The surface covered by this 93-residue minibinder was a patch of helices and loops on a TetR family transcriptional regulator from Actinomycetes. It offered a mixture of aromatic, aliphatic, polar and positively charged side chains.

Here was the target: MPLSRRDVVITALGILDRYGLADLSMRRIAAALGVQPGALYHHVANKQTLLAALADEILADLPSPTGTPEAIVTDWAAAFRGALLAHRDGAELVASVQSMRLAEVSPAQHLARLLQPQLSDPQPAAQAVAHLVLGQVIDEQGHAQLVELGVIEPDDSDPATAFAGGVRLLVAGLRETRDHPQN

And here was the starting binder: SETLLLIEFLRENLSPENFELVIIIFGNAVAFPNIKKPFLFEREDLIDVFEGMGASPEVLDGMIDLAKAMRDEGLMTQEDYEYLKSILEEVKQ

Backbone model:
């Protein structure tokens, strides 16, 4: 059976979910597929290109909500958070790929396109929303891992409440920009 | 050019599959000049790939010479050349 790029990406995603980003290696992927590590490079040029393909897969089913700009941001932010939380170390992986400028799918560009019909310059707002979600999920996933390892004790904070509060603040800022469209 | 002569030497002395791997790996120095090679390729992964080729010491020396020629022609940084050379020398042992 010919090995496909999708076989490599789906296998890598399974390893990510089971072992985390730090333990995701070309050797592990090759072993899971029953091939030599060299075979993987015919499908992905390097590890960073593989990580970019994983980010695209994690974000593949992001919805395109409709409604007011406020509704679009709220629904999109929740869906983006859900996509990141669905995979072990998902936020860290996506953030790393964004910093490297290697992924085909940019979360901020996706949201900006949804806002474009109603906002004359949606990119700064879209970037702020995307960065808020990434930062909060990175913290949430990292904190949960430290609790699981016994390094820290659980606290009473609720990550979903903190997330909703942050989104409400950005939405309030978006409304202010529309009411005073000076720049 | 020296780079093109060395590519032809490797094409003639490696299987098509292994020649393609060399082109992919060395081509990363051109395609991703701003990303350090340990970050693109872990050392142990490249050792596994090059050992799996079963290339003679002469062919491995050709790969080192290719990296050197690419560096001399501005296609590869000094750091990338040293990284690949170190790995290929280890494989030769």
């Amino acid at each position: 059976m010919p090995l496909s790029r999708r076989d490599v990406v789906i296998t890598a995603l399974g390893i990510l979910d089971r072992y985390g980003l730090a333990d995701l290696s070309m050797r592990r992927i090759a072993a899971a597929l029953g091939v030599q590590p060299g075979a993987l490079y015919h499908h992905v040029a390097n590890k960073q290109t593989l990580l970019a393909a994983l980010a695209d897969e994690i974000l593949a089913d992001l919805p395109s909500p409709t409604g007011t700009p406020e509704a679009i941001v709220t629904d999109w932010a929740a869906a983006f958070r859900g996509a990141l939380l669905a995979h072990r170390d998902g936020a860290e992986l996506v953030a790393s790929v964004q910093s490297m400028r290697l992924a085909e799918v940019s979360p901020a560009q996706h949201l900006a396109r949804l806002l474009q019909p109603q906002l004359s310059d949606p990119q700064p707002a879209a970037q702020a929303v995307a960065h808020l979600v990434l930062g909060q999920v990175i913290d949430e996933q990292g904190h949960a891992q430290l609790v699981e390892l016994g390094v820290i004790e659980p606290d009473d904070s609720d990550p979903a409440t903190a997330f909703a509060g942050g989104v409400r603040l950005l939405v309030a800022g978006l409304r202010e920009t529309r009411d005073h469209p000076q720049n | 050019s020296e780079t093109l002569l060395l590519i032809e030497f490797l094409r003639e002395n490696l299987s098509p599959e292994n020649f393609e791997l060399v082109i992919i790996i060395f081509g990363n120095a051109v395609a991703f000049p701003n990303i350090k090679k340990p970050f693109l390729f872990e050392r142990e992964d490249l050792i596994d790939v090059f050992e799996g080729m079963g290339a003679s010491p002469e062919v491995l020396d050709g790969m080192i010479d290719l990296a050197k020629a690419m560096r001399d022609e501005g296609l590869m940084t000094q750091e990338d050349y040293e990284y690949l050379k170190s790995i290929l020398e280890e494989v030769k042992q």

All structures and binding changes were computed by a model, not measured. Each variant carried substitutions in the binder and was compared with the best design so far, which I'll call the template.

## Variant 1

Per the model, p.Ile24Ser + p.Phe39Met + p.Phe41Arg + p.Asp45Glu probably lowered affinity sharply. Binder Ile24 had rested against target Ala45, and the two phenylalanines against target Gln48, Met100, Tyr41 and Asn46. No reliable complex emerged, perhaps because so much hydrophobic packing changed at once. The starting design remained the template.

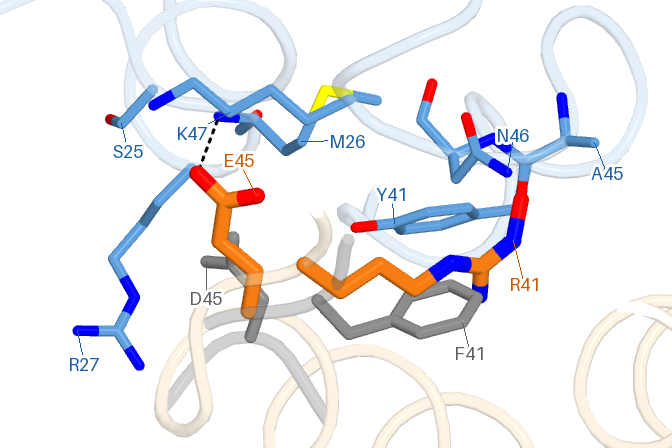
Here are p.Asp45Glu and p.Phe41Arg, old side chains gray and new ones orange, with target residues including Met26, Tyr41 and Asn46 in blue. Dashes in these pictures mark polar contacts in a single prediction; the discussion ignores those that don't recur across predictions.

## Variant 2

The predicted interaction made by p.Leu6His + p.Phe32Tyr + p.Phe39Glu + p.Asp45Tyr gained strength, and this variant became the template. Binder Asp45 had touched only target Met26. Tyrosine there also reached target Arg27, Leu40 and Tyr41, and hydrogen-bonded to the target's Gly38 backbone.

Binder Glu39 still engaged target Gln48 but lost target Met100, binder Tyr32 only grazed the surface, and position 6 made no lasting contact. The ring at 45 seemed the likeliest contributor, though it was not tested alone.

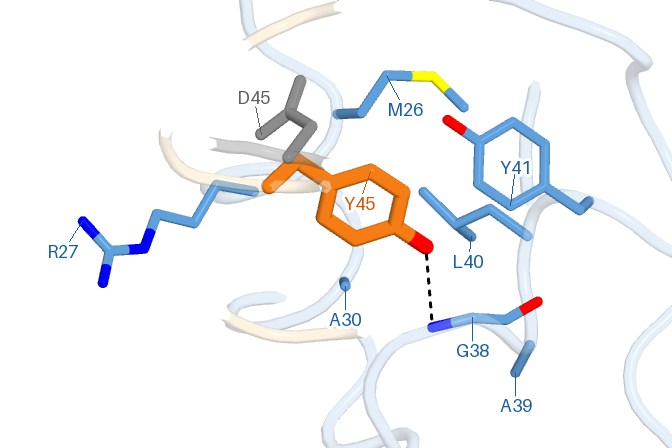
This is p.Asp45Tyr among target Met26, Arg27, Gly38, Leu40 and Tyr41.

## Variant 3

The computed effect of p.Ile35Thr + p.Leu46Ile on binding was a large reduction. Binder Ile35 had leaned on target Gln48, and binder Leu46 on target Tyr41. Both substitutions looked modest, yet the binder could no longer be placed reliably, suggesting that one or both sites needed a particular shape.

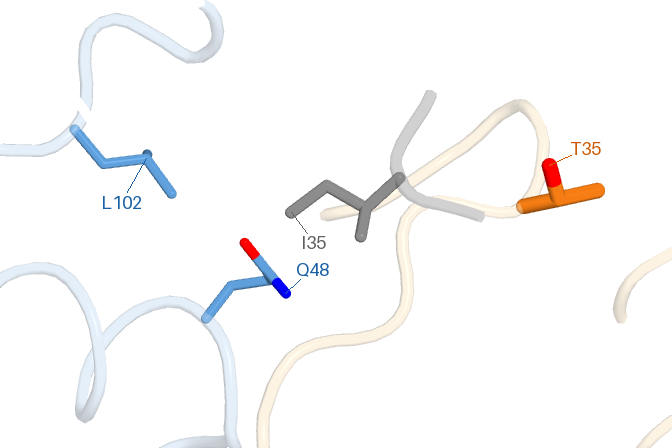
Overlaid on the template's pose, p.Ile35Thr appears with target Gln48 and Leu102.

## Variant 4

If I had to sum up the prediction for p.Tyr45Phe + p.Asp48Pro, it'd be far worse. No dependable complex appeared. Phenylalanine lacked the hydroxyl that presumably bonded to target Gly38, while proline removed the charge paired with target Arg27 and may have distorted the binder's third helix.

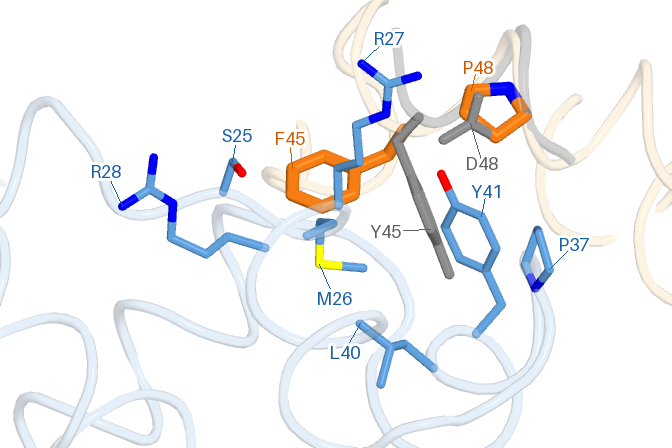
Laid onto the template's pose, p.Tyr45Phe and p.Asp48Pro appear with target Met26, Arg27, Pro37 and Tyr41.

## Variant 5

For predicted binding, p.Arg11Glu + p.Glu12Lys was beneficial, and both substitutions entered the template. These positions in the binder's first helix had no stable target contact before or after the charge swap. Binder Tyr32 settled against target Leu102, but the contacts did not reveal how the swap helped.

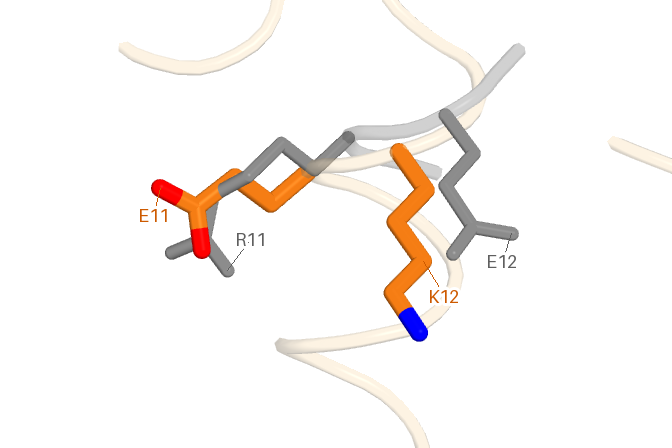
Here are p.Arg11Glu and p.Glu12Lys, with no target residue near enough to draw.

## Variant 6

Per the model, p.Asn13Glu probably left affinity about the same, so the template stood. Neither side chain at this first-helix position engaged the target. Elsewhere, binder Glu20 gained a hydrogen bond to target His42, while binder Ile25 and Leu46 slipped off target Tyr41.

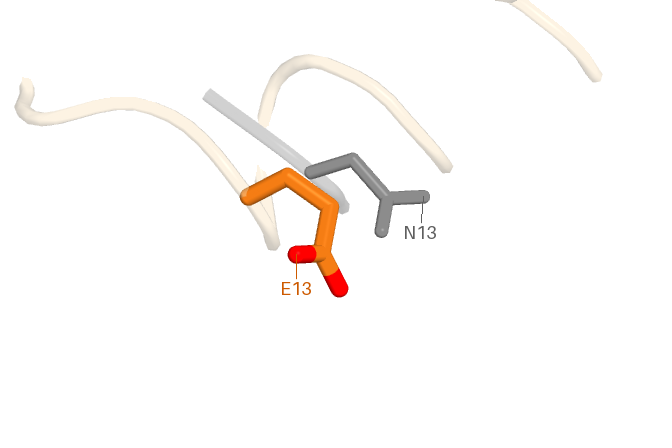
This is p.Asn13Glu, with no target residue in drawing range.

## Variant 7

The modelled interaction made by p.Thr3Val + p.Asn13Glu + p.Tyr45Asp + p.Leu88Ile lost strength against the template. Of these binder positions, only 45 steadily touched the target. Aspartate there kept target Met26 but surrendered the ring's wider packing and the bond to target Gly38. That plausibly explained the loss, although the substitutions at 3 and 88 were never tested separately.

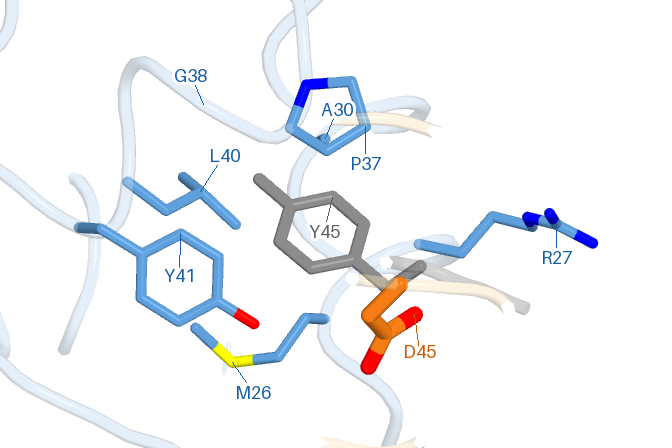
Target Met26, Arg27, Pro37, Gly38 and Tyr41 are drawn around p.Tyr45Asp.

## Variant 8

The effect of p.Glu39Val on predicted binding was a large reduction. This loop residue traded a backbone hydrogen bond to target Gln48 for one to target Lys47. Despite new bonds elsewhere, binder Tyr32, Ile35 and Leu40 came away from target Leu102, Met100 and Asn46, respectively. My inference was that valine, which branches close to the backbone, reshaped the loop.

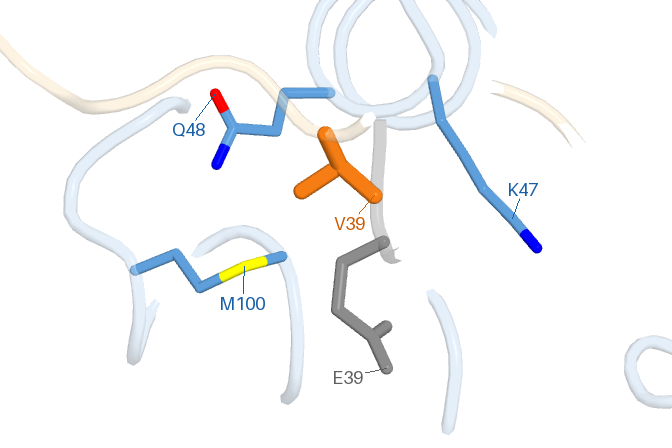
Here is p.Glu39Val beside target Lys47, Gln48 and Met100.

## Variant 9

Summed up briefly, p.Tyr32Phe + p.Pro38Ser + p.Phe41Tyr + p.Tyr45Asp was predicted to be much worse, with no trustworthy placement. The ring at 45 was gone again, and binder Phe41, which had nestled against target Tyr41 and Asn46, acquired a hydroxyl. Aspartate at 45 had allowed a complex before, so the other substitutions probably shared the blame.

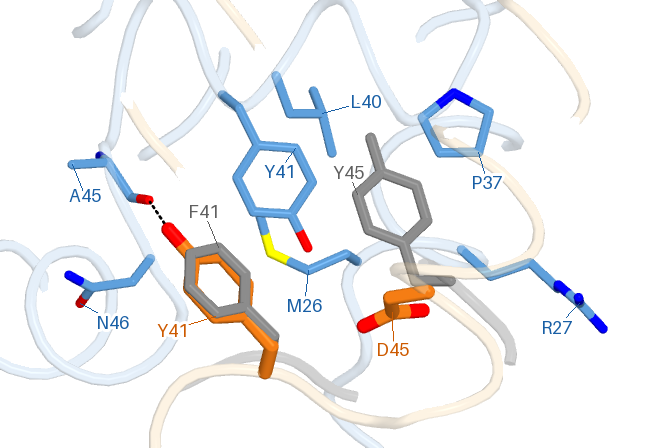
This view shows p.Tyr45Asp and p.Phe41Tyr with target Met26, Arg27, Tyr41 and Asn46.

## Variant 10

For modelled binding, p.Ile24Leu + p.Tyr45Met was strongly detrimental, leaving the complex uncertain. Binder Ile24 had fitted against target Tyr41 and Ala45. Leucine branched differently, and methionine at 45 offered neither ring nor hydroxyl, so being hydrophobic was apparently not enough at one or both sites.

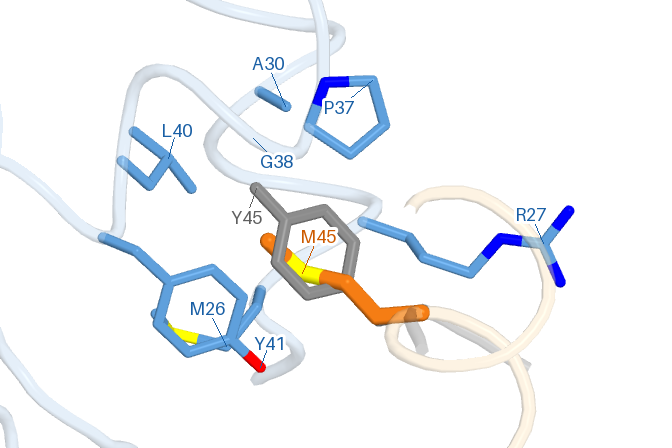
Here is p.Tyr45Met among target Met26, Arg27, Pro37, Gly38 and Tyr41.

## Variant 11

Per the model, p.Leu21Tyr + p.Phe41Trp + p.Glu42Tyr + p.Glu44Met probably lowered affinity greatly, and no convincing arrangement emerged. Binder Glu42 and Glu44 had formed salt bridges with target Lys47 and Arg27, respectively, which uncharged replacements could not do. The bulkier residues at binder positions 21 and 41 may also have crowded target Tyr41.

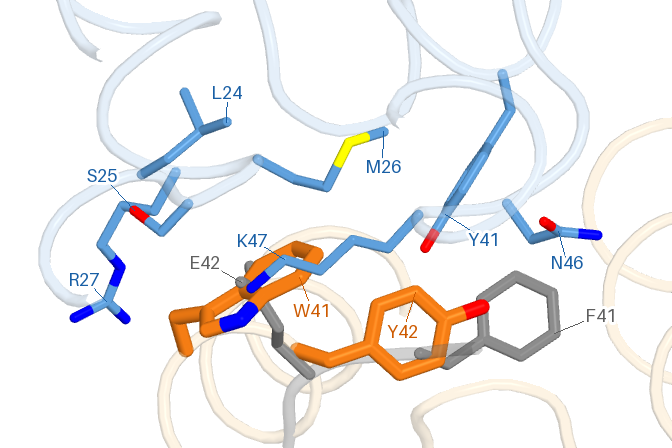
Superposed on the template's pose, p.Phe41Trp and p.Glu42Tyr appear with target Met26, Tyr41, Asn46 and Lys47.

## Variant 12

The predicted interaction made by p.Asp48Gly lost a great deal of strength. Binder Asp48 had formed a salt bridge with target Arg27 and touched target Pro37, and replacing it alone left no reliable complex. Those lost contacts were a likely cause, though flexible glycine may also have loosened the binder's third helix.

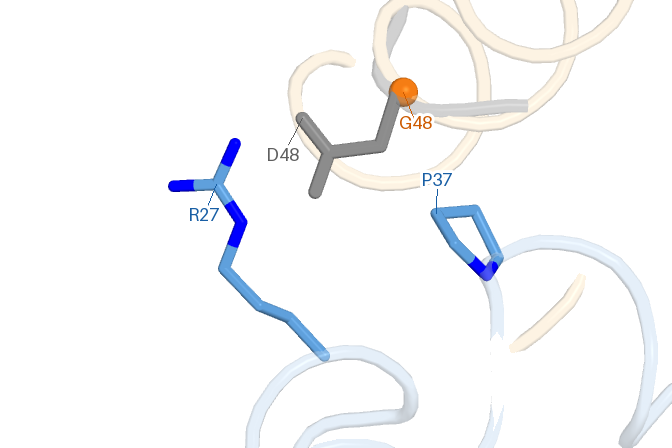
Overlaid on the template's pose, p.Asp48Gly appears beside target Arg27 and Pro37.

## Variant 13

The computed effect of p.Leu21Gln + p.Leu40Tyr + p.Tyr45Phe + p.Asp48Tyr on binding was a steep reduction, with the binder's position unresolved. Binder Leu21 had covered target Gly38, Tyr41 and His42, and binder Leu40 had lain against target Asn46 and Gln48. With the hydroxyl at 45 and the charge at 48 also gone, no single cause could be picked out.

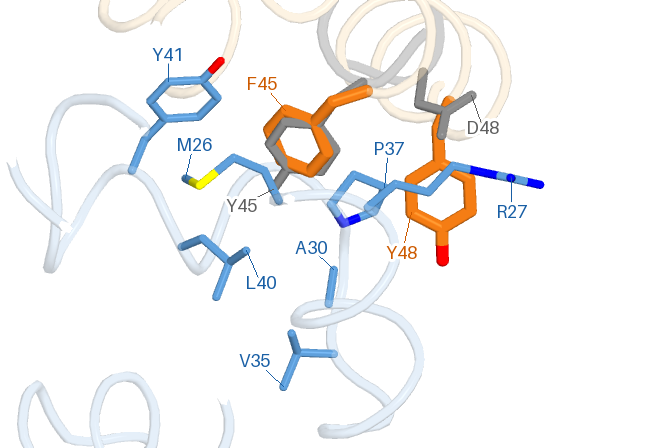
Here are p.Tyr45Phe and p.Asp48Tyr with target Met26, Arg27, Pro37 and Tyr41.

## Variant 14

If I had to sum up the prediction for p.Lys37Met in a word, it'd be better, and it joined the template. Neither side chain at this loop position held a target contact, so the benefit was presumably indirect. Binder Asn28 gained a hydrogen bond to the target's Ala45 backbone, and binder Tyr32 and Tyr45 reached target Thr49 and Ala30, respectively. Meanwhile, binder Ile25 and Leu46 left target Tyr41.

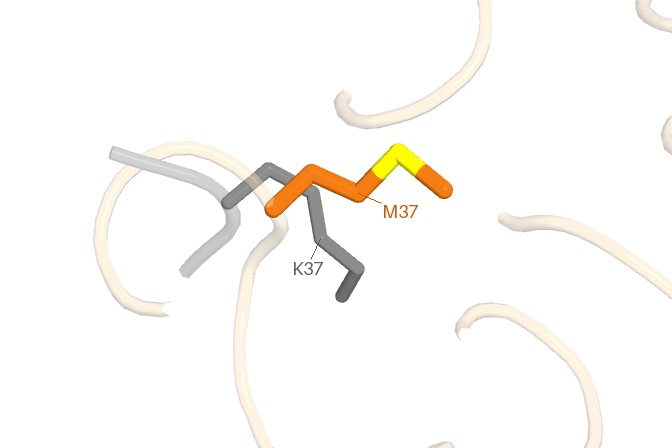
This is p.Lys37Met, with no target residue close enough to show.

## Variant 15

For expected binding, p.Glu17Leu was roughly neutral, and it was not kept. Both side chains at this second-helix position merely brushed target His42, which may be why their different chemistry mattered so little.

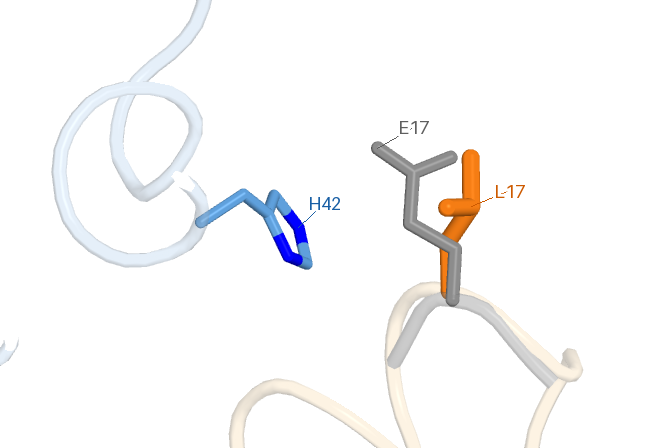
Here is p.Glu17Leu beside target His42.

## Variant 16

Per the model, p.Glu20Val + p.Leu40Ala + p.Glu42Tyr + p.Asp48Ala probably lowered affinity severely. The variant lacked the acids that had paired with target Lys47 and Arg27, and had smaller side chains where the template met target His42, Asn46 and Gln48. Any of these losses could have explained why no credible complex appeared.

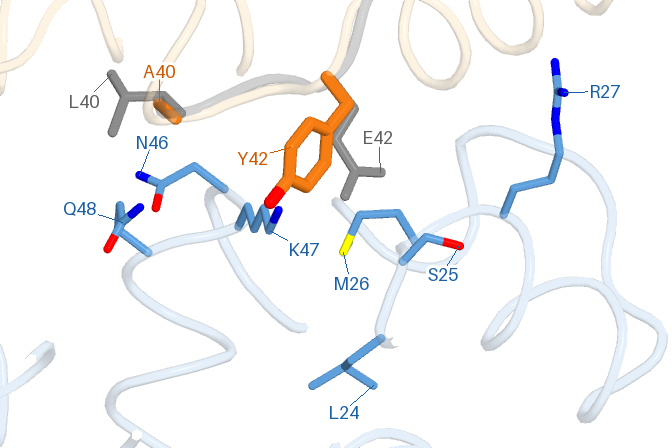
Laid onto the template's pose, p.Glu42Tyr and p.Leu40Ala appear with target Met26, Asn46, Lys47 and Gln48.

## What the predictions favored

The best design overall was variant 14, predicted to bind far better than the start. It carried p.Leu6His + p.Arg11Glu + p.Glu12Lys + p.Phe32Tyr + p.Lys37Met + p.Phe39Glu + p.Asp45Tyr.

Its sequence was: SETLLHIEFLEKNLSPENFELVIIIFGNAVAYPNIKMPELFEREYLIDVFEGMGASPEVLDGMIDLAKAMRDEGLMTQEDYEYLKSILEEVKQ

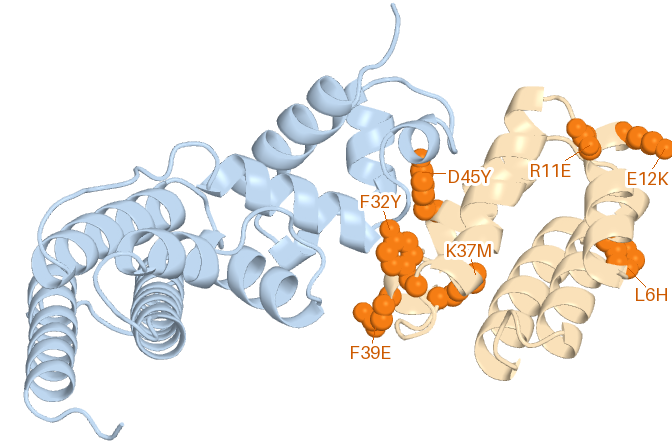
The whole final complex shows the target in pale blue, the binder in pale orange, and side chains that differ from the start as orange spheres.

So what did this target want? The predictions favored acids facing its positive charges: binder Asp48 at target Arg27 and, on less direct evidence, binder Glu42 at target Lys47. They also favored tyrosine at binder position 45, packing broadly around target Met26 and Tyr41 while bonding to the target's Gly38 backbone. Every variant that replaced it fared worse, though each carried other substitutions.

Around these, the hydrophobic binder residues Leu21, Ile24, Ile35, Leu40, Phe41 and Val49 supplied packing, while the binder's Asn28 and its loop backbone at 39 and 40 supplied hydrogen bonds. Positions without direct contact could help too, as the charge swap and Met37 showed.

The clearest things to avoid, on these predictions, were valine at binder position 39 and glycine at 48. Combinations that stripped the interface acids, or reshaped the hydrophobic side chains around target Tyr41 and Asn46, were also strongly disfavored.